Student: What is the starting design, and how does it sit on its target?

The target, a Dabb family protein from Flavobacteriaceae: MKVDSNNFEPTFVHNVYFWLKNPNSEDDKKVFKTSLRKFLDASKYANTNFIGVAPNATRDVVDGSFTFSLLVSFTSVENQQKYQDEEAHLTFIEESAHLWDKVVVYDSTTI

The starting minibinder, 73 residues long: MFEEKGWTEEQRRQYEKNPELFEEMVREFRREGSAGPVFERLIREPRTDEDRQLLLAFVKYARYLKRQARRAQ

Predicted structure:
């Protein structure tokens, strides 16, 4: 059965990078992280997820300017579309959009 | 009254300025039960306060449409 043998072969990966208006505000970062974690834990359609921060990298090819990164995997394009309209996602946007300066999205599908 | 959507004045203005976008959202919602594709377009690059208000107007309208669909059943 496929349940155990292929946990990390998504068909669609949704990568999002957030720049906050006040990236040095611990209060703003706490609100953002708490709201994002709550959304992802409630999502019915996200398969796996990862919330990250820019590492302390000095190589020129590494763009560390973002405040938070998000990776979400999906088993289908349909699930990614449903994820976008989930009530938990709408709540996350309503709670956190005032904190955002810039958002960049990179979607990709499996080879 | 448009107060049912919980819009601020700026959010209502964004709705009024973007009739084709919100009409597209209603059509997509009726067809799919989801406004996902329209929503993806709005979220990609909200770079200004105006863009963020449009996104929030859209979020509140999507919730309104879900409530209306539930009442019609």
């Amino acid at each position: 059965m496929k349940v155990d043998s292929n946990n990390f072969e998504p068909t669609f990966v949704h990568n999002v990078y957030f720049w906050l208006k006040n990236p040095n505000s611990e209060d703003d970062k706490k609100v953002f992280k708490t709201s994002l974690r709550k959304f992802l834990d409630a999502s019915k359609y996200a398969n796996t997820n990862f919330i990250g921060v820019a590492p302390n990298a000095t190589r020129d090819v590494v763009d560390g300017s973002f405040t938070f990164s998000l990776l979400v995997s999906f088993t289908s394009v349909e699930n990614q579309q449903k994820y976008q309209d989930e009530e938990a996602h709408l709540t996350f946007i309503e709670e956190s959009a005032h904190l955002w300066d810039k958002v960049v999205v990179y979607d990709s599908t499996t080879i | 009254m448009f107060e049912e959507k919980g819009w601020t004045e700026e959010q209502r203005r964004q709705y009024e300025k973007n009739p084709e976008l919100f009409e597209e959202m209603v059509r997509e919602f009726r067809r799919e039960g989801s406004a996902g594709p329209v929503f993806e377009r709005l979220i990609r690059e909200p770079r200004t306060d105006e863009d963020r208000q449009l996104l929030l107007a859209f979020v509140k309208y999507a919730r309104y449409l879900k409530r209306q669909a539930r009442r019609a059943q």

Tutor: It presents helices 3 and 4 and the loop between them. Binder F39, I43, L55, L56 and V59 gather around target I93, with target L90 and W100 on either side. Binder R63 forms salt bridges with target E87 and E94, K66 with target E87, R44 with target D107, and D49 with target K21. Here H14, K21 and everything from 80 upward belong to the target; all other residues discussed are the binder's. The structures and binding effects, however believable, are computed rather than measured.

Student: Each mutant is compared with the best design so far, the incumbent. What does E40Y/R63V do?

Tutor: It is predicted to be harmless, with no real gain. Y40 hydrogen bonds to target Q84, replacing a glutamate close to the like charge of D107. V63 still touches target L90 but gives up arginine's salt bridges and hydrogen bonds. A gain may offset a loss, though the pair cannot show that. The start remains the incumbent.

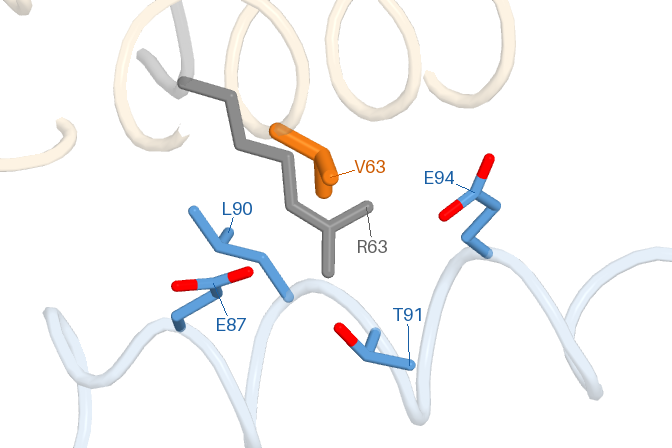
R63V near target E87, L90, T91 and E94, with the old side chain gray, the new one orange and target residues blue. These views use one predicted model apiece and draw its polar contacts as dashes; the description keeps to bonds found in a majority of the models.

Student: What about K66N, in helix 4?

Tutor: This too is predicted to be harmless, and is not kept. Lysine bonded to the backbone of target D85 and formed a salt bridge with E87. Asparagine offers just a hydrogen bond to E87, so a positive charge seems optional here.

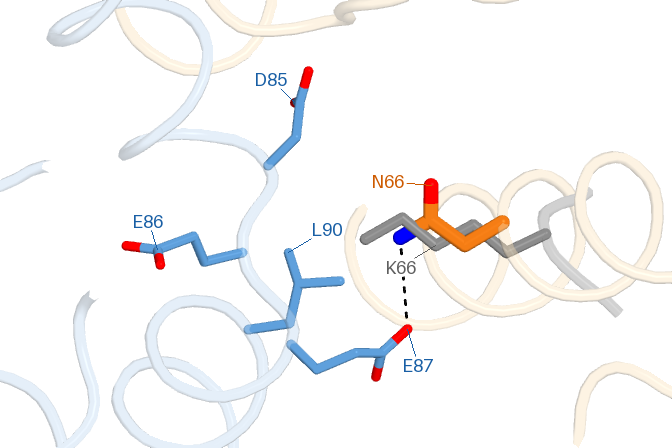
K66N beside target D85, E86, E87 and L90.

Student: And a larger ring in helix 3, F39W?

Tutor: The prediction is neutral, so the incumbent stays. Tryptophan keeps phenylalanine's contacts with target Q84, L90 and I93 and adds H89, while binder A35 loses its backbone hydrogen bond to D85. The larger ring fits without evident benefit.

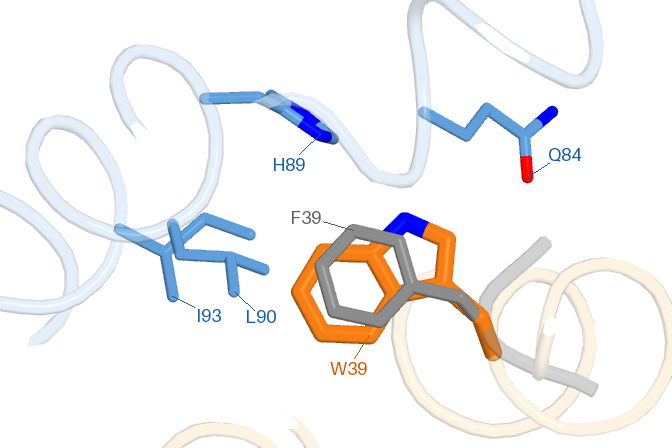
F39W with target Q84, H89, L90 and I93.

Student: How does G36S fare?

Tutor: It is predicted to be harmless, and is left behind. Glycine only grazed target Q81, Q84 and D85. Serine rests against Q84, but binder F39 loses that residue, so one contact may simply replace another.

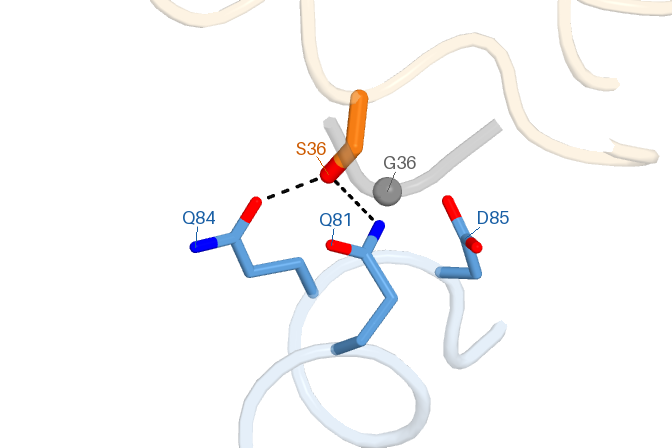
G36S near target Q81, Q84 and D85.

Student: What happens with R47E/L56R?

Tutor: That mutant is predicted to be harmful and is dropped. Loop residue R47 lay lightly against target D101, and L56 leaned on I93. The mutant has no reliable placement, so its contacts are unknown. Putting acid near acid, or charge in a hydrophobic patch, could each be responsible.

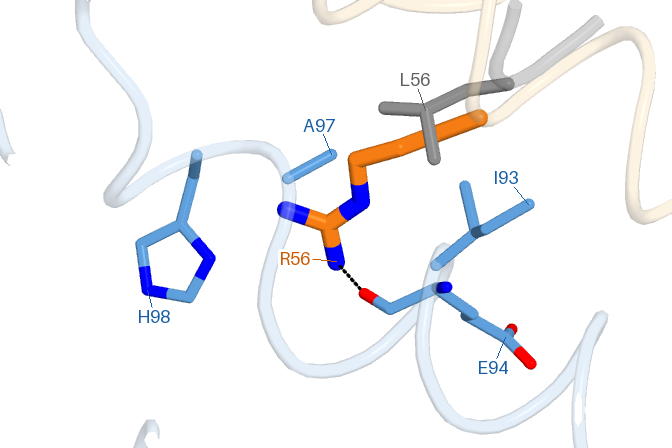
L56R with target I93, E94, A97 and H98.

Student: And P37G, in helix 3?

Tutor: It is predicted to be helpful and becomes the incumbent. Proline only brushed target Q81, and glycine has no lasting contact. Binder L56 gains target E94, while K66 loses its salt bridge to E87 and R52 its bond to the D101 backbone. These changes don't explain the gain; perhaps the freer backbone settles better.

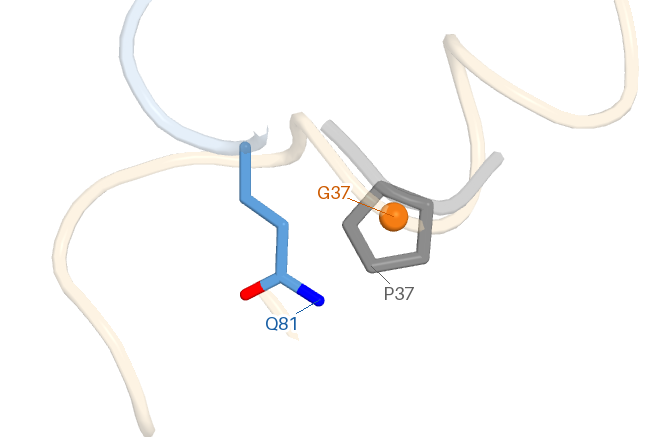
P37G beside target Q81.

Student: With G37 in place, what does R63H do?

Tutor: It is predicted to be very harmful, so R63 stays. Arginine bridged target E87 and E94, lay along L90 and hydrogen bonded to T91. With histidine, no dependable binding arrangement emerges. A shorter, mostly uncharged ring probably cannot span those acids, although valine was tolerated alongside E40Y, so lost charge may not be the whole story.

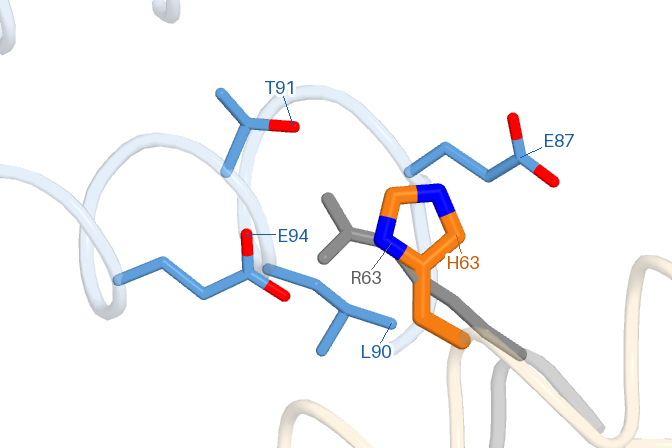
R63H among target E87, L90, T91 and E94.

Student: What about F39Y?

Tutor: Overall it is predicted to be harmless, and is not adopted. Phenylalanine nestled against target Q84, D85, L90 and I93, whereas tyrosine only skims L90 and I93. The binder shifts, and its F29 reaches D85 and L90, perhaps compensating. An unchanged outcome can conceal a changed interface.

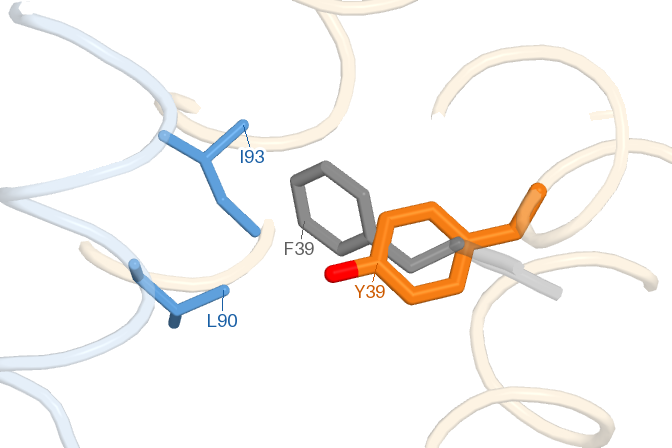
F39Y near target L90 and I93, with the old binder overlaid on the new pose.

Student: Does removing a charge with E45Q matter?

Tutor: No change is predicted, and the incumbent stands. Either side chain in this helix 3 position makes only glancing contact with target V103, so the charge probably contributes little.

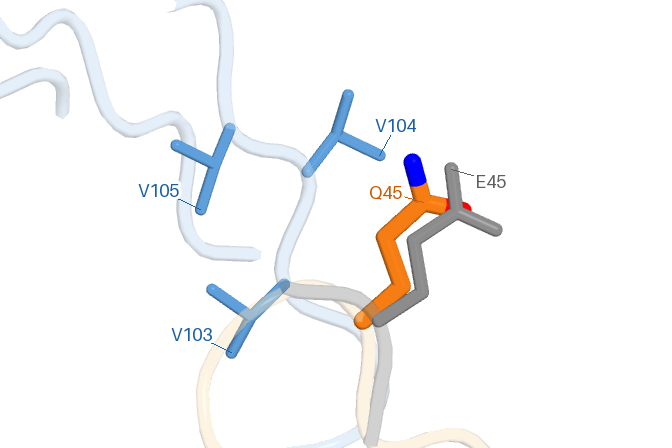
E45Q near target V103, V104 and V105.

Student: How does P46V/Y61F turn out?

Tutor: It is predicted to be very helpful, and both edits enter the incumbent. Loop residue P46 sat against target W100 and V103; valine only brushes W100, D101 and K102. However, binder I43 now meets W100 and V103, and R52 lies against K21. Position 61, in helix 4, has no steady target contact either way. The loop may let its neighbors seat better, but neither edit can be credited alone.

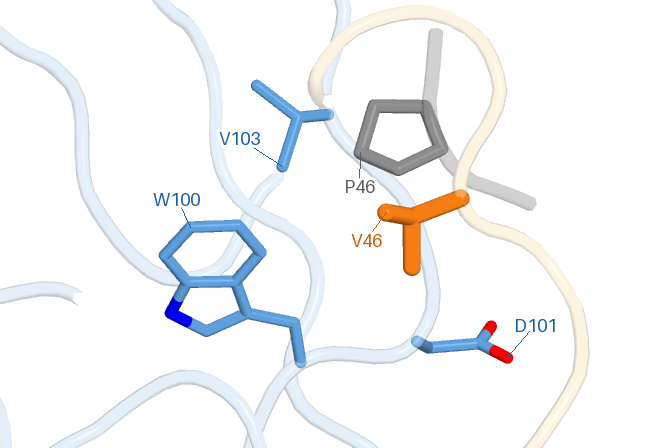
P46V with target W100, D101 and V103.

Student: What if that valine becomes threonine, V46T?

Tutor: The edit is predicted to be harmful, so valine stays. Threonine has a similar shape, with a hydroxyl replacing a methyl. It keeps only a faint contact with target D101, losing W100 and K102, and binder R52 comes away from K21. This suggests that nonpolar character matters beside W100.

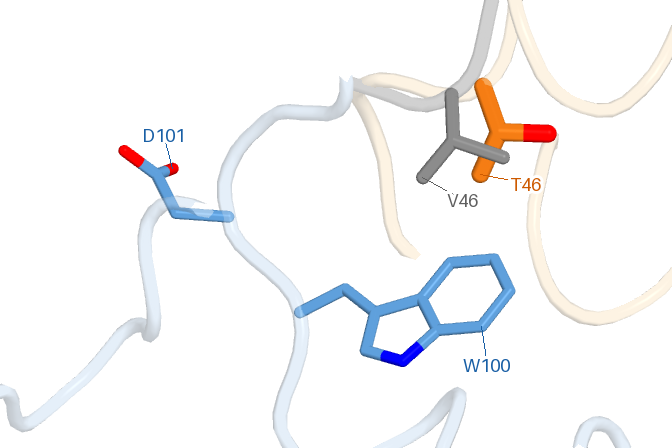
V46T beside target W100 and D101.

Student: And L56D, in helix 4?

Tutor: It is predicted to be harmful and is discarded. Leucine covered target I93, while aspartate finds no stable partner, and binder K60 loses a salt bridge to E94. A short acid seems ill suited to a hydrophobic spot near a target glutamate. The earlier mutant carrying L56R also put a charge here.

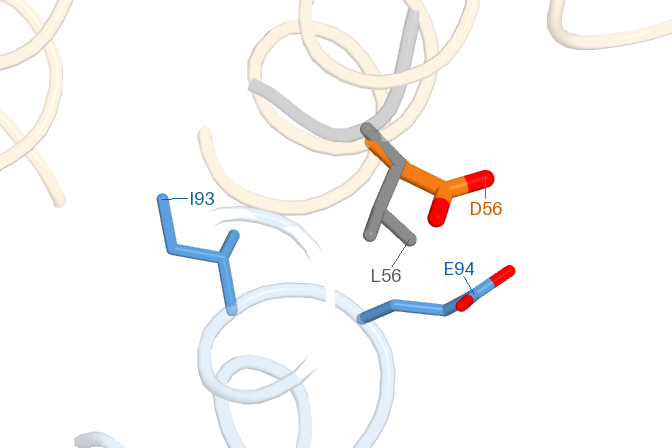
L56D near target I93 and E94.

Student: What does R44S do at the end of helix 3?

Tutor: This edit is predicted to be helpful and joins the incumbent. Arginine's original salt bridge to target D107 is already absent by now; it just rests on V105, as serine does. Binder E40 gains a hydrogen bond to target H14, though K60 loses its salt bridge to E94. The smaller residue may let the helix settle against the target's strands.

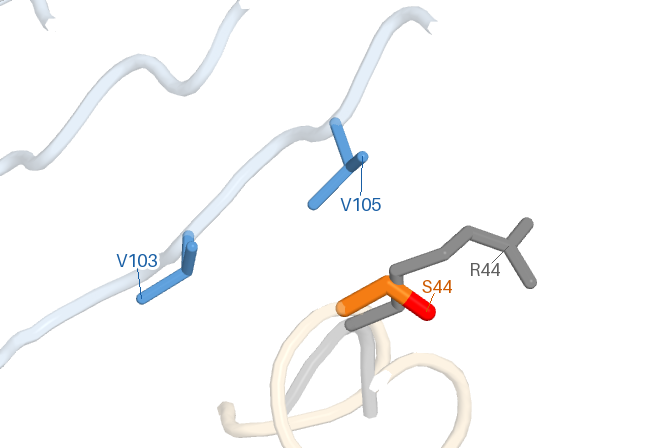
R44S with target V103 and V105.

Student: Another serine, then: D49S?

Tutor: It is predicted to be harmless, and D49 is retained. The salt bridge from helix 4 to target K21 disappears with nothing replacing it. Such pairs can be worth little when water competes for the charges, which may apply here.

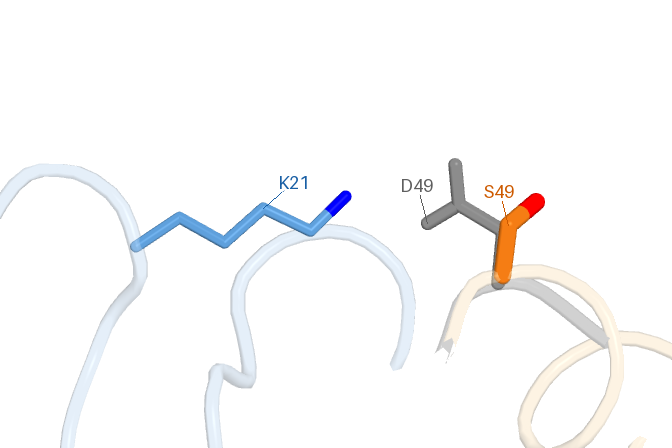
D49S beside target K21.

Student: What comes of V46N/L55M?

Tutor: The pair is predicted to be very harmful and is set aside. V46 by now lay against target W100, and L55 against I93 and W100. Neither replacement holds a contact, and the binder shifts, moving F39 from target D85 and L90 to A97 and W100. Uncovering W100's original partners on this side could be the cause, but the edits' shares are unknown.

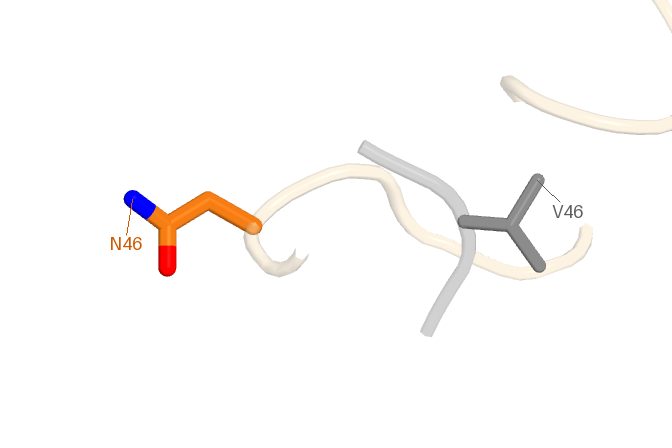
V46N with the old binder overlaid on the new pose and no target residue close enough to draw.

Student: And restoring the prolines with G37P/V46P?

Tutor: That is predicted to be very harmful, so neither returns. In the incumbent, the G37 backbone hydrogen bonds to target Q81; proline, which has no amide hydrogen, makes no such bond. P46 holds target W100 more loosely than valine, and binder I43 loses V103. Both prolines may restrict the fit, though this mutant doesn't separate them.

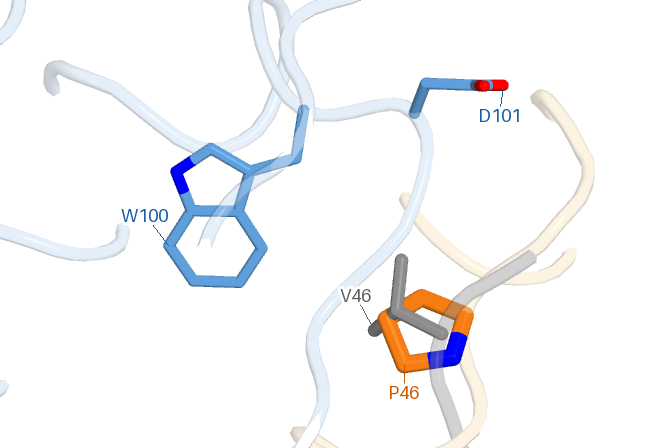
V46P near target W100 and D101.

Student: How about more bulk in helix 4, V59W?

Tutor: The prediction is that it is very harmful, and V59 remains. Valine fitted against target L90, I93 and E94. Tryptophan touches D85, H89, L90 and I93, but the binder moves, breaking the hydrogen bonds from E28 to target Q81 and from A35 to D85. The ring is probably too large for valine's place.

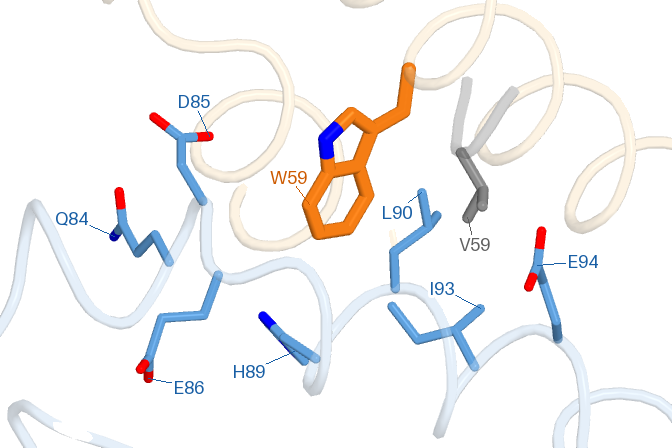
V59W among target Q84, D85, E86, H89, L90, I93 and E94.

Student: What does R63M/K66Q give?

Tutor: It is predicted to be very harmful and goes no further. Methionine touches target L90 and E94 but lacks arginine's salt bridges and its bond to T91. Glutamine keeps the bond to the D85 backbone but loses the salt bridge K66 now makes with that residue. The R63H and K66N results point toward position 63, although removing both charges from this acidic patch may matter too.

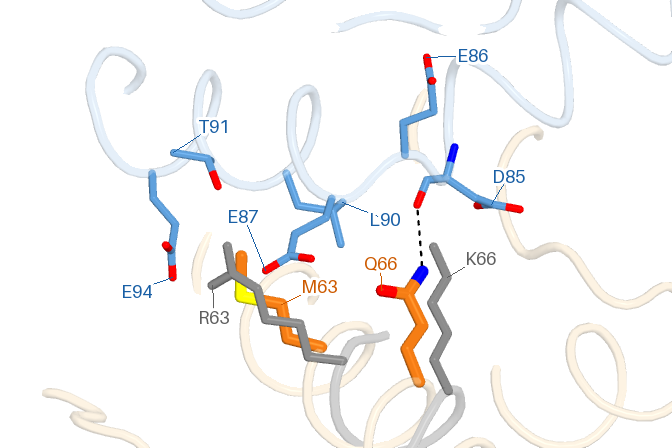
R63M/K66Q with target D85, E86, E87, L90, T91 and E94.

Student: And E32L/G36K?

Tutor: This mutant is predicted to be very harmful, leaving the incumbent unchanged. E32, in helix 2, grazed target Q81, and leucine makes no steady contact. Lysine presses against Q81 and Q84, which glycine only skimmed, while binder E28 loses its bond to Q81, and A35 and F39 lose D85. Since serine was tolerated at 36, lysine may crowd this close approach, but E32L could contribute.

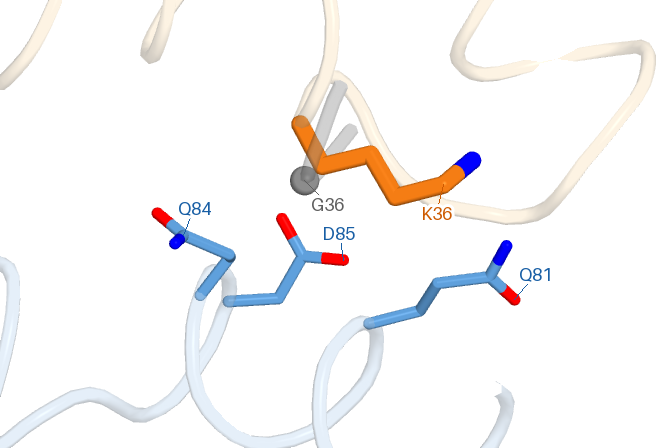
G36K near target Q81, Q84 and D85.

Student: Which design comes out best overall?

Tutor: The one carrying P37G/R44S/P46V/Y61F. It is predicted to bind far better than the start, with a confidently modelled interface.

Its sequence: MFEEKGWTEEQRRQYEKNPELFEEMVREFRREGSAGGVFERLISEVRTDEDRQLLLAFVKFARYLKRQARRAQ

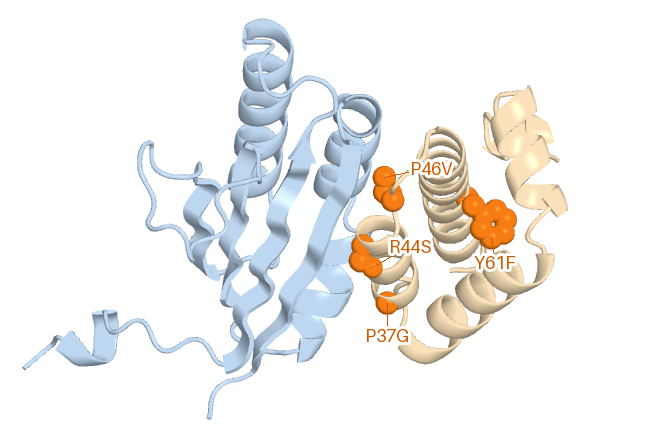
The final complex, with the target pale blue, the binder pale orange and side chains that differ from the start as orange spheres.

Student: So what does this target want from a binder?

Tutor: The predictions favor hydrophobic cover for target L90, I93, W100 and V103, supplied by binder F39, I43, V46, L55, L56 and V59. Position 39 accepts other aromatics, but 59 seems to need something compact, and valine beats threonine at 46. Beside that core, they favor arginine at 63 to span target E87 and E94.

They also favor small residues where the binder comes close: glycine or serine at 36, glycine at 37, whose backbone bonds to target Q81, and serine at 44 against target V105. The charges at 45, 49 and 66 each appear dispensable. The predictions argue against charge at 56, polar residues at 46, bulk at 59, histidine at 63 and the return of proline at 37 and 46.